Side-chain choices in a minibinder against a Fis family transcriptional regulator

The chemical problem at this site is how to cover a hydrophobic patch bordered by charges of both signs. The target, a Fis family transcriptional regulator from Paraburkholderia, presents aliphatic and aromatic side chains next to arginines and carboxylates, and a binder has to accommodate them all on one surface. Every structure and binding outcome described here is a computer prediction, with no measurement behind it.

The target sequence is: MFRLMTRNTHYSRRPHVTHARRGKTLLLPMPRAAADELSLQIHLALDAMRRGKGNVSTAQTLCQAMILVGLLADLGYGATTVEQMRSAETVISEAFDQGRDSGVWCLDEAGFLQFAMIATMYDEQLRRAPMSAMAEASNRLDRFRQGAAFEATASPPRQ

The starting binder, 94 residues long, is: MNKEKVLSFLDRAEEAALRRLPEHAERIRDAYEFFREWYERAAGPGGTPYELFIVLMAVLLSRIELRFMGSPEAEELAEEAEEILEELKEELEQ

Co-folded model of the target and the binder:
């Protein structure tokens, strides 16, 4: 009973009272502070993977950034080469295989450079993409994350 | 690229995920529906390299999940996923 008195603040399905995505603010890029926070997350994960101090969570962060870069490119914001896309997939797939098999979550120099290029492209997308495109790409990424049993089966990082 | 091969893989990867995580069934079904919709766009008229890259990412994510499941059936599906990934990467070169 007593927890029921507060359940409406966190158990209620959040209403979509602000679904008017057609406002002029949606035509502008996100605020710089928000963009810097997202960029920092990718760069921290990349640094950890470079130093051999990564974990499943940092590898997940890089994978999600790669997917988001592709989703934003599909929406017309920024471009990556076919070679960069193929290389990034190979790099992250091998990092997950190694991490799963050995417990060591790292990128070699070549892999680090591939994801440094991804991070640079992401930074450009954050500066250029209107918030409406970011919202759409984020919704698509959420669908990846929801059904990727990966996120549901990924315990907190194991060292 | 053999469309039936990709769609059959996605169906079987979904089934494997549902067996392992039935408590997440709605999320799993929604994601695999999204993956199939994306593939239909990529394989259809006017499909773009970016759409094909997104399909590549969906198969990659499925392979990662299958490898973490670790069952013999999941490992066999993960090997099939790797084969599909190689075919998609070759198609991206075009």
């Amino acid at each position: 009973m007593f927890r029921l008195m507060t359940r409406n603040t966190h158990y209620s399905r959040r209403p979509h009272v602000t679904h008017a995505r057609r406002g002029k603010t949606l035509l502008l890029p996100m605020p710089r502070a928000a963009a810097d926070e997202l960029s920092l997350q990718i760069h921290l994960a990349l640094d950890a993977m470079r130093r051999g101090k990564g974990n499943v969570s940092t590898a997940q962060t890089l994978c999600q950034a790669m997917i988001l870069v592709g989703l934003l490119a599909d929406l017309g914001y920024g471009a990556t080469t076919v070679e960069q896309m193929r290389s990034a997939e190979t790099v992250i797939s091998e990092a997950f295989d190694q991490g799963r098999d050995s417990g060591v979550w790292c990128l070699d120099e070549a892999g680090f450079l591939q994801f440094a290029m991804i991070a640079t492209m992401y930074d450009e997308q954050l500066r250029r993409a209107p918030m409406s495109a970011m919202a759409e790409a984020s919704n698509r990424l959420d669908r990846f994350r929801q059904g990727a049993a990966f996120e549901a089966t990924a315990s907190p990082p194991r060292q | 690229m053999n469309k039936e091969k990709v769609l059959s893989f996605l169906d079987r990867a979904e089934e494997a995920a549902l067996r392992r995580l039935p408590e997440h069934a709605e999320r799993i079904r929604d994601a695999y529906e999204f993956f199939r919709e994306w593939y239909e766009r990529a394989a259809g008229p006017g499909g773009t390299p970016y759409e094909l890259f997104i399909v590549l990412m969906a198969v990659l994510l499925s392979r990662i999940e299958l490898r973490f499941m670790g069952s013999p059936e999941a490992e066999e599906l993960a090997e099939e996923a790797e084969e599909i990934l190689e075919e998609l990467k070759e198609e991206l070169e075009q």

The binder meets the target mainly through its second, third and fourth helices. Each variant is built on the working design, meaning the best one so far, and is compared with it.

F34I replaces a ring on binder helix 2 that lies against target Arg140, Arg143 and Phe144. The binder ends up binding worse in the prediction, so Phe34 stays. No reliable bound arrangement emerges for the variant. A plausible reading is that a short, branched isoleucine cannot reproduce the flat face that phenylalanine offers to arginines and to another ring.

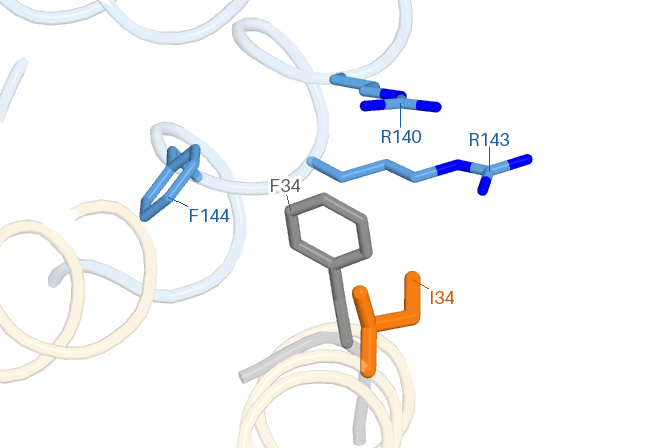
F34I beside target Arg140, Arg143 and Phe144, with the old side chain in gray, the new one in orange and target residues in blue. The close-ups each come from a single predicted structure, whose polar contacts are dashed; the text counts only contacts that most of the models share.

M57V alters binder helix 3, where Met57 rests on target Met66, Ile67 and Glu89. This change is expected to lower affinity sharply, and it is dropped. The complex is too uncertain for new contacts to be read. Valine branches right next to the backbone and is a poorer helix former than methionine, either of which could matter in the middle of the interface.

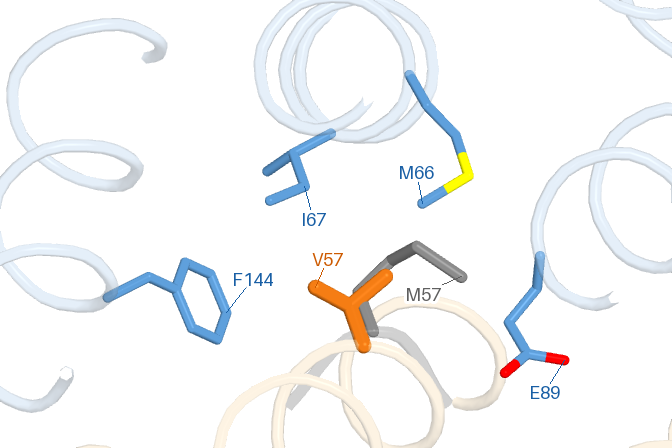
M57V with target Met66, Ile67, Glu89 and Phe144.

M57W+I64Y exchanges the same methionine along with binder Ile64, which touches target Phe96 and Phe150. Carrying both, the modelled complex appears far less stable than with the working design, which stays as it is. The binder finds no dependable placement. Two large rings may overcrowd the face of helix 3, though the blame cannot be assigned to either one.

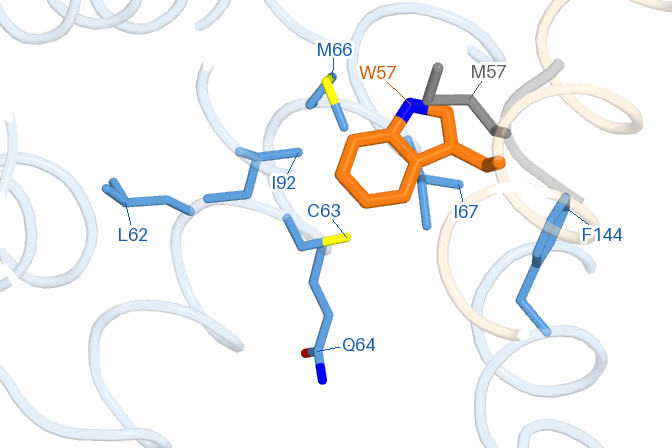
M57W, with the variant laid onto the earlier design's pose, among target residues including Cys63, Met66, Ile67 and Phe144.

E93D shortens an acid near the end of binder helix 4 that lies against target Arg86 and forms a salt bridge with it. With the aspartate installed, the design is predicted to be a superior binder, and it becomes the working design. Asp93 makes the same kinds of contact with the same arginine, so the contacts do not explain the gain.

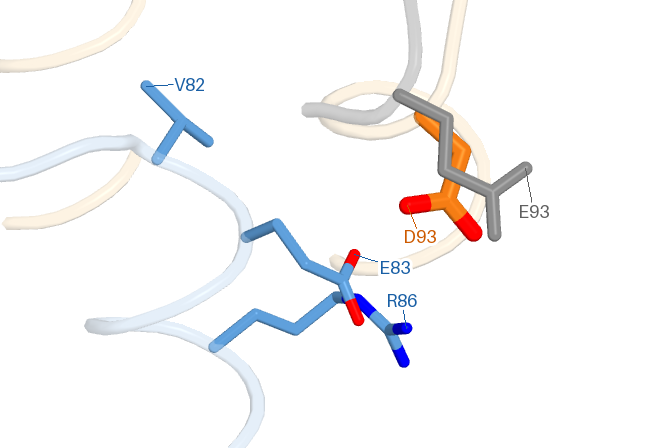
E93D with target Val82, Glu83 and Arg86.

F34E puts an acid in place of the binder ring that meets target Arg140, Arg143 and Phe144. Here predicted binding ends up much worse, and the variant is set aside. Glu34 forms a salt bridge with Arg143 but leaves the other two residues, while binder Asp30 loses its own bridge to Arg143. In this setting the binder seems to give up aromatic packing merely to trade one ion pair for another.

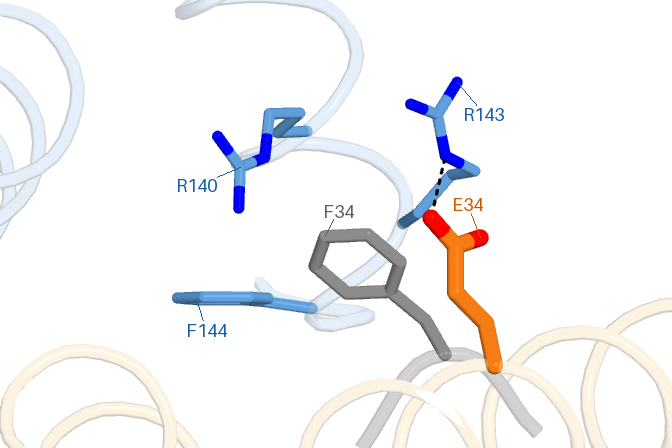
F34E with target Arg140, Arg143 and Phe144.

L85R changes a leucine on binder helix 4 that only grazes target Glu89. It is expected to raise affinity substantially and is carried forward alongside E93D. Arg85 forms a salt bridge with Glu89 and a hydrogen bond to target Ser93, which loses its bond to binder Arg63. Farther away, binder Thr48 gains a hydrogen bond to target Asp74. The likely benefit is that an acid beside the hydrophobic patch now has a long, positively charged partner where it had only a nonpolar neighbor.

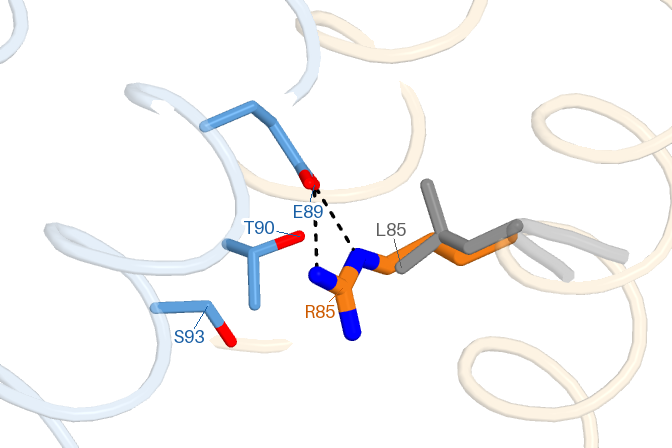
L85R with target Glu89, Thr90 and Ser93.

R27K+F34E combines the acid at binder position 34 with a change to Arg27, which contacts target Gln146 and pairs with target Glu151. The computed complex appears less stable than that of the working design, so the pair is not kept. Lys27 still touches Gln146 but loses the salt bridge, and Glu34 again takes over target Arg143 from binder Asp30. Both the lost ion pairs and the missing ring could contribute.

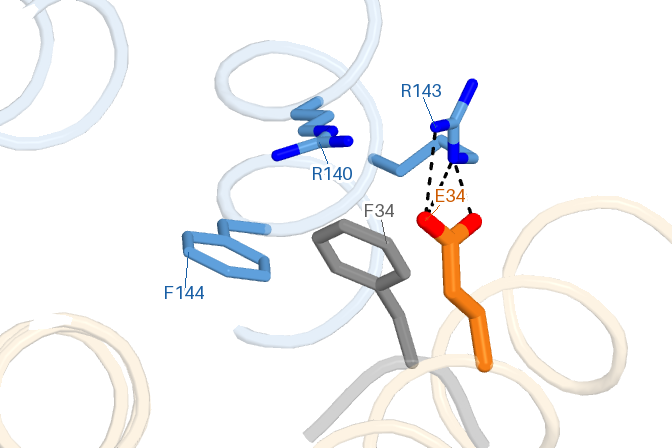
F34E in the R27K+F34E variant, with target Arg140, Arg143 and Phe144.

A43S adds a hydroxyl to a residue on binder helix 2 that has no consistent contact with the target. The result is predicted to be an equivalent binder, and Ala43 is retained. Serine also stays clear of the target, which probably explains the indifference. A few peripheral contacts of binder Leu21 and Glu65 disappear without evident cost.

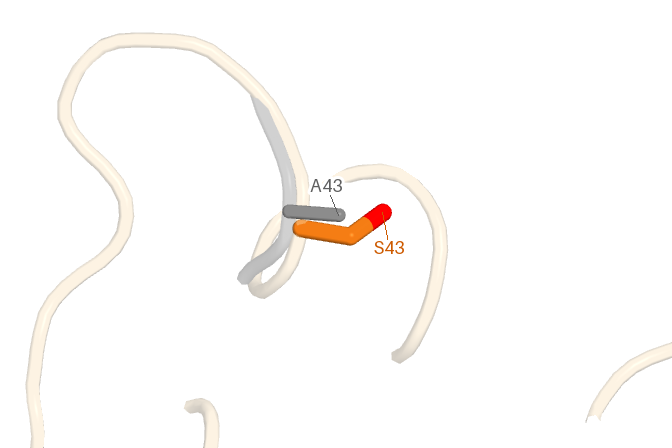
A43S, with no target residue near enough to be drawn.

H24F+L60K changes binder His24, a loop residue that brushes target Glu151, and binder Leu60, which sits on helix 3 against target Glu89 and Ser93. As for this pair, the binder ends up far worse in predicted binding, and neither change is adopted. There is no trustworthy structure to inspect. Lysine might look like a good partner for Glu89, but partly burying a charge on the central helix could cost more than the pairing returns. An effect of Phe24 cannot be excluded.

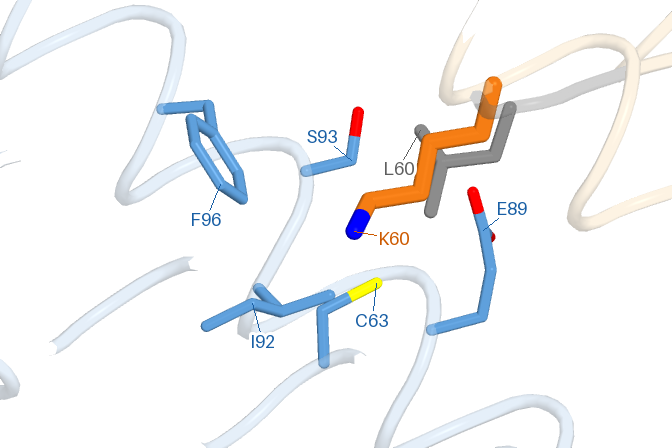
L60K with target Cys63, Glu89, Ile92, Ser93 and Phe96.

R85K swaps the binder arginine that engages target Glu89 and Ser93 for another long cation. It is expected to leave affinity intact, and the working design keeps Arg85. Lys85 makes both the salt bridge and the hydrogen bond. This suggests that the position needs a positive hydrogen bond donor with enough reach, and that the particular shape of the guanidinium group matters little.

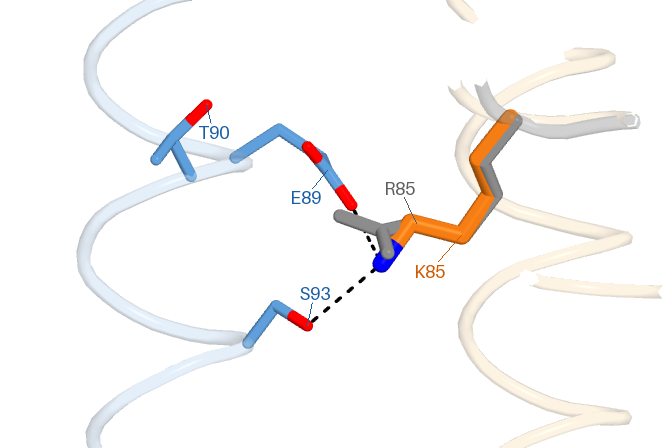
R85K with target Glu89, Thr90 and Ser93.

F34E+M57A removes the binder ring from target Arg140, Arg143 and Phe144 and trims the methionine that meets target Met66, Ile67 and Glu89. Carrying these changes, the modelled complex appears more stable, and both enter the working design. Glu34 bridges to Arg143, again at the expense of binder Asp30, but this time it also lies against Phe144. Ala57 touches only Ile67, while binder Leu61 gains contact with target Ile67 and binder Ile64 with target Phe150.

One interpretation is that a small, helix-friendly alanine lets helix 3 settle against the target in a way that valine and tryptophan do not. However, M57A is not tested alone, and F34E alone is strongly unfavorable on an earlier design. The gain therefore belongs to the pair in this background.

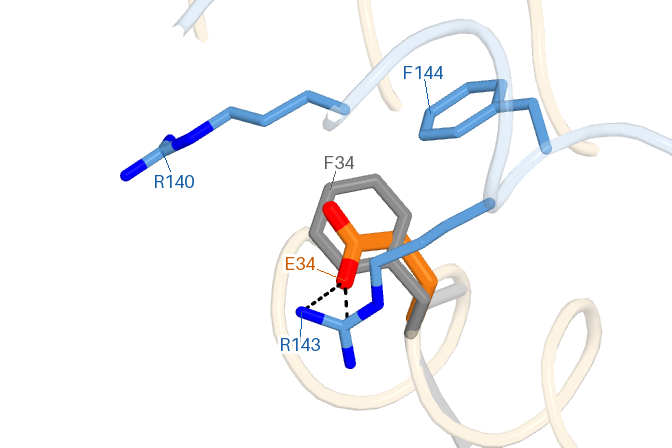
F34E in the F34E+M57A variant, with target Arg140, Arg143 and Phe144.

R85I places a branched hydrocarbon where the binder arginine pairs with target Glu89 and donates a hydrogen bond to target Ser93. With isoleucine installed, the design is predicted to be a greatly inferior binder, so Arg85 remains. The bound geometry is uncertain, but isoleucine can supply neither polar interaction, and that is the probable cause.

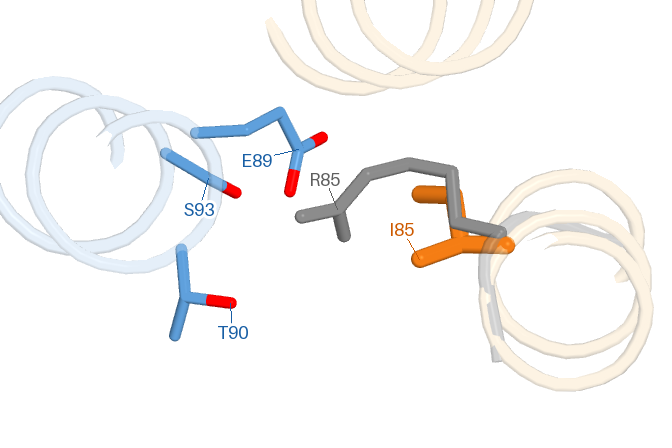
R85I, with the variant laid onto the earlier design's pose, beside target Glu89, Thr90 and Ser93.

L61M concerns a leucine on binder helix 3 that nestles against target Ile67, Phe144 and Phe150 and shares a backbone hydrogen bond with target Gln146. The binder ends up binding about as well as before in the prediction, and Leu61 stays. Met61 keeps the Ile67 contact and the hydrogen bond but loses the two phenylalanines. A flexible hydrophobic side chain of similar size seems to be an adequate substitute.

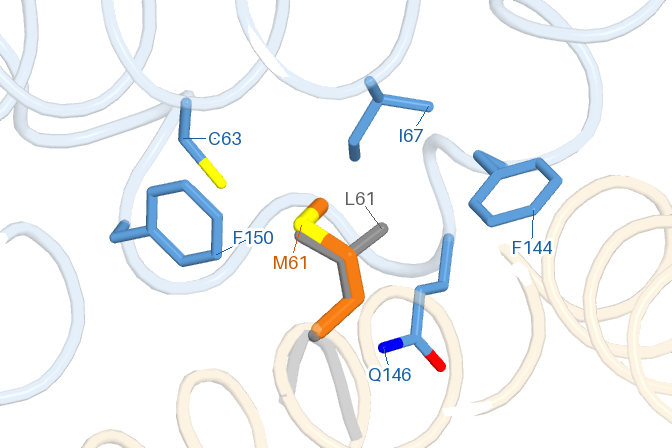
L61M with target Cys63, Ile67, Phe144, Gln146 and Phe150.

F68Q replaces the ring at the end of binder helix 3, which rests on target Arg100, Trp105 and Ala154. The change is expected to lower affinity and is not taken up. Gln68 makes only glancing contact with target Val56, Gln60 and Ala149, and binder Lys89 loses its salt bridge to target Glu89. A polar amide is probably a poor replacement for a ring that covers tryptophan and arginine surfaces.

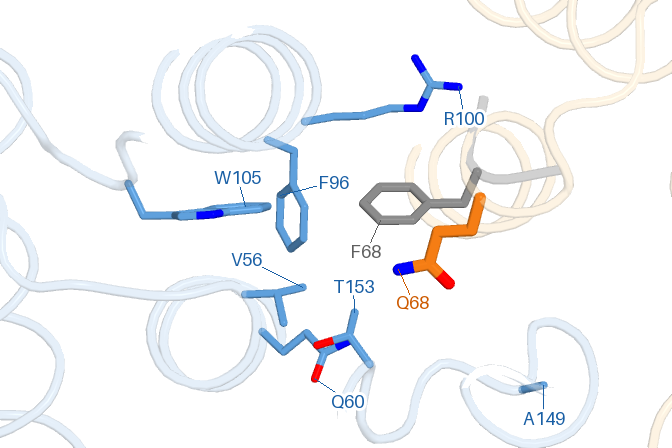
F68Q among target residues including Val56, Gln60, Arg100, Trp105 and Ala149.

E37L removes an acid from binder helix 2 that, in the working design, only just reaches target Arg143. The computed complex appears as stable as before, and Glu37 is left in place. Leu37 makes no persistent contact with the target. With binder Glu34 already paired to Arg143, another acid nearby may have little to add.

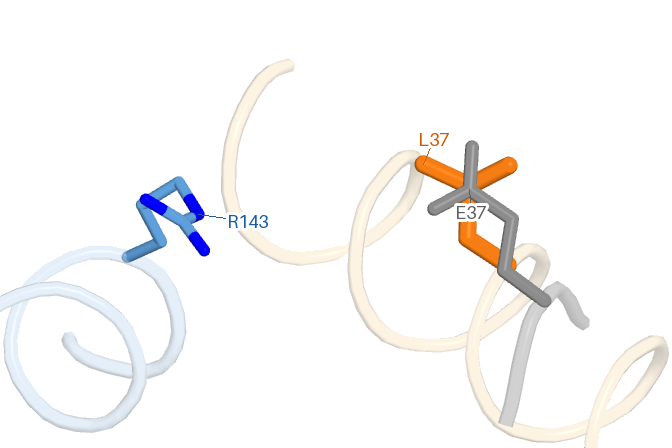
E37L with target Arg143.

D93A takes away the binder carboxylate that lies against target Arg86 and pairs with it. With alanine there, the prediction is an equivalent binder, and Asp93 is kept. Ala93 has only slight contact with the arginine. The salt bridge thus looks dispensable in this background, which is a reason not to read the earlier gain from E93D simply as a better ion pair.

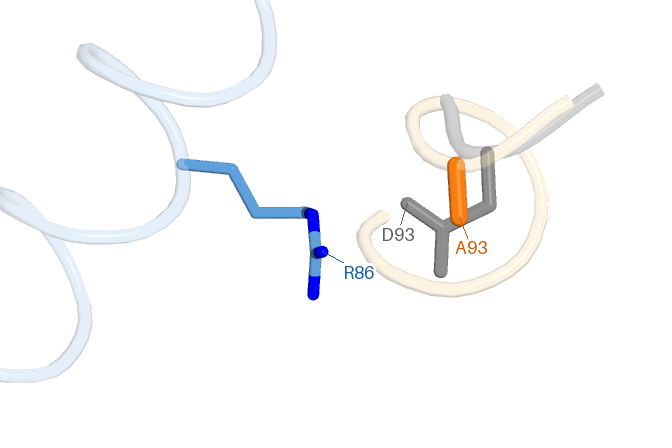
D93A with target Arg86.

R85Y offers a phenol in place of the binder arginine that holds target Glu89 and Ser93. Predicted binding ends up far worse, and the working design is unchanged. No convincing bound structure is obtained. Tyrosine can donate a hydrogen bond but is neutral and rigid, so the result supports the inference that this position depends on a flexible, positively charged side chain.

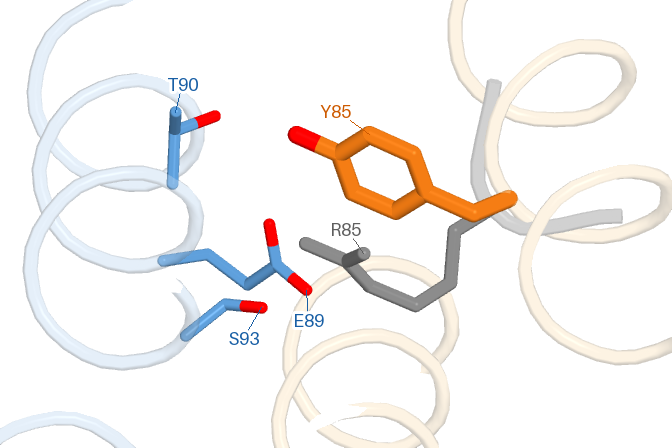
R85Y, with the variant laid onto the earlier design's pose, beside target Glu89, Thr90 and Ser93.

The best design overall carries F34E+M57A+L85R+E93D. It is predicted to bind far better than the starting design, and its interface is modelled with confidence.

Its sequence is: MNKEKVLSFLDRAEEAALRRLPEHAERIRDAYEEFREWYERAAGPGGTPYELFIVLAAVLLSRIELRFMGSPEAEELAEEAEEIREELKEELDQ

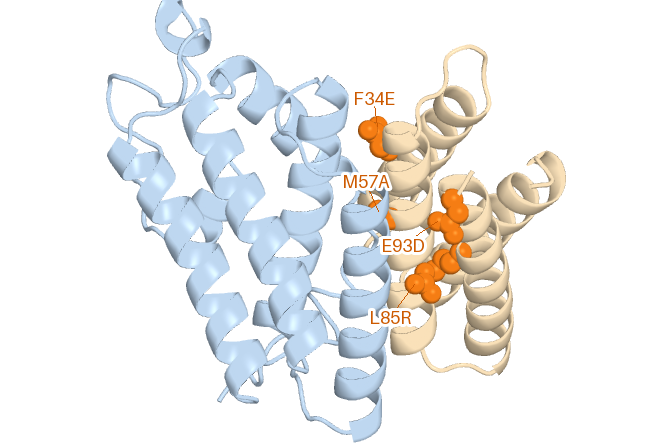
The whole final complex, with the target in pale blue, the binder in pale orange and the side chains that differ from the start as orange spheres.

Against this target, the predictions favor a nonpolar face on binder helix 3 with matched charges around it. Binder Phe53, Ile54, Ala57, Leu61 and Ile64 cover the patch that includes target Met66, Ile67, Leu71, Phe96, Phe144 and Phe150, with support from binder Phe35 and Trp38. Binder position 61 accepts leucine or methionine, and position 68 does better with phenylalanine than glutamine beside target Arg100 and Trp105. The clearest polar preference is for arginine or lysine at binder position 85, facing target Glu89 and Ser93. Binder positions 37 and 43 tolerate the substitutions tried, while at 93 aspartate is preferred to glutamate and alanine serves as well as aspartate in the final background.

The predictions argue against leucine, isoleucine or tyrosine at binder position 85 and against beta-branched residues at 34 and 57. With less certainty, because the changes come in pairs, they also disfavor large rings at 57 and 64 and a lysine at 60. Glutamate at 34, paired with target Arg143, is favored only together with alanine at 57, so those two positions are best chosen jointly.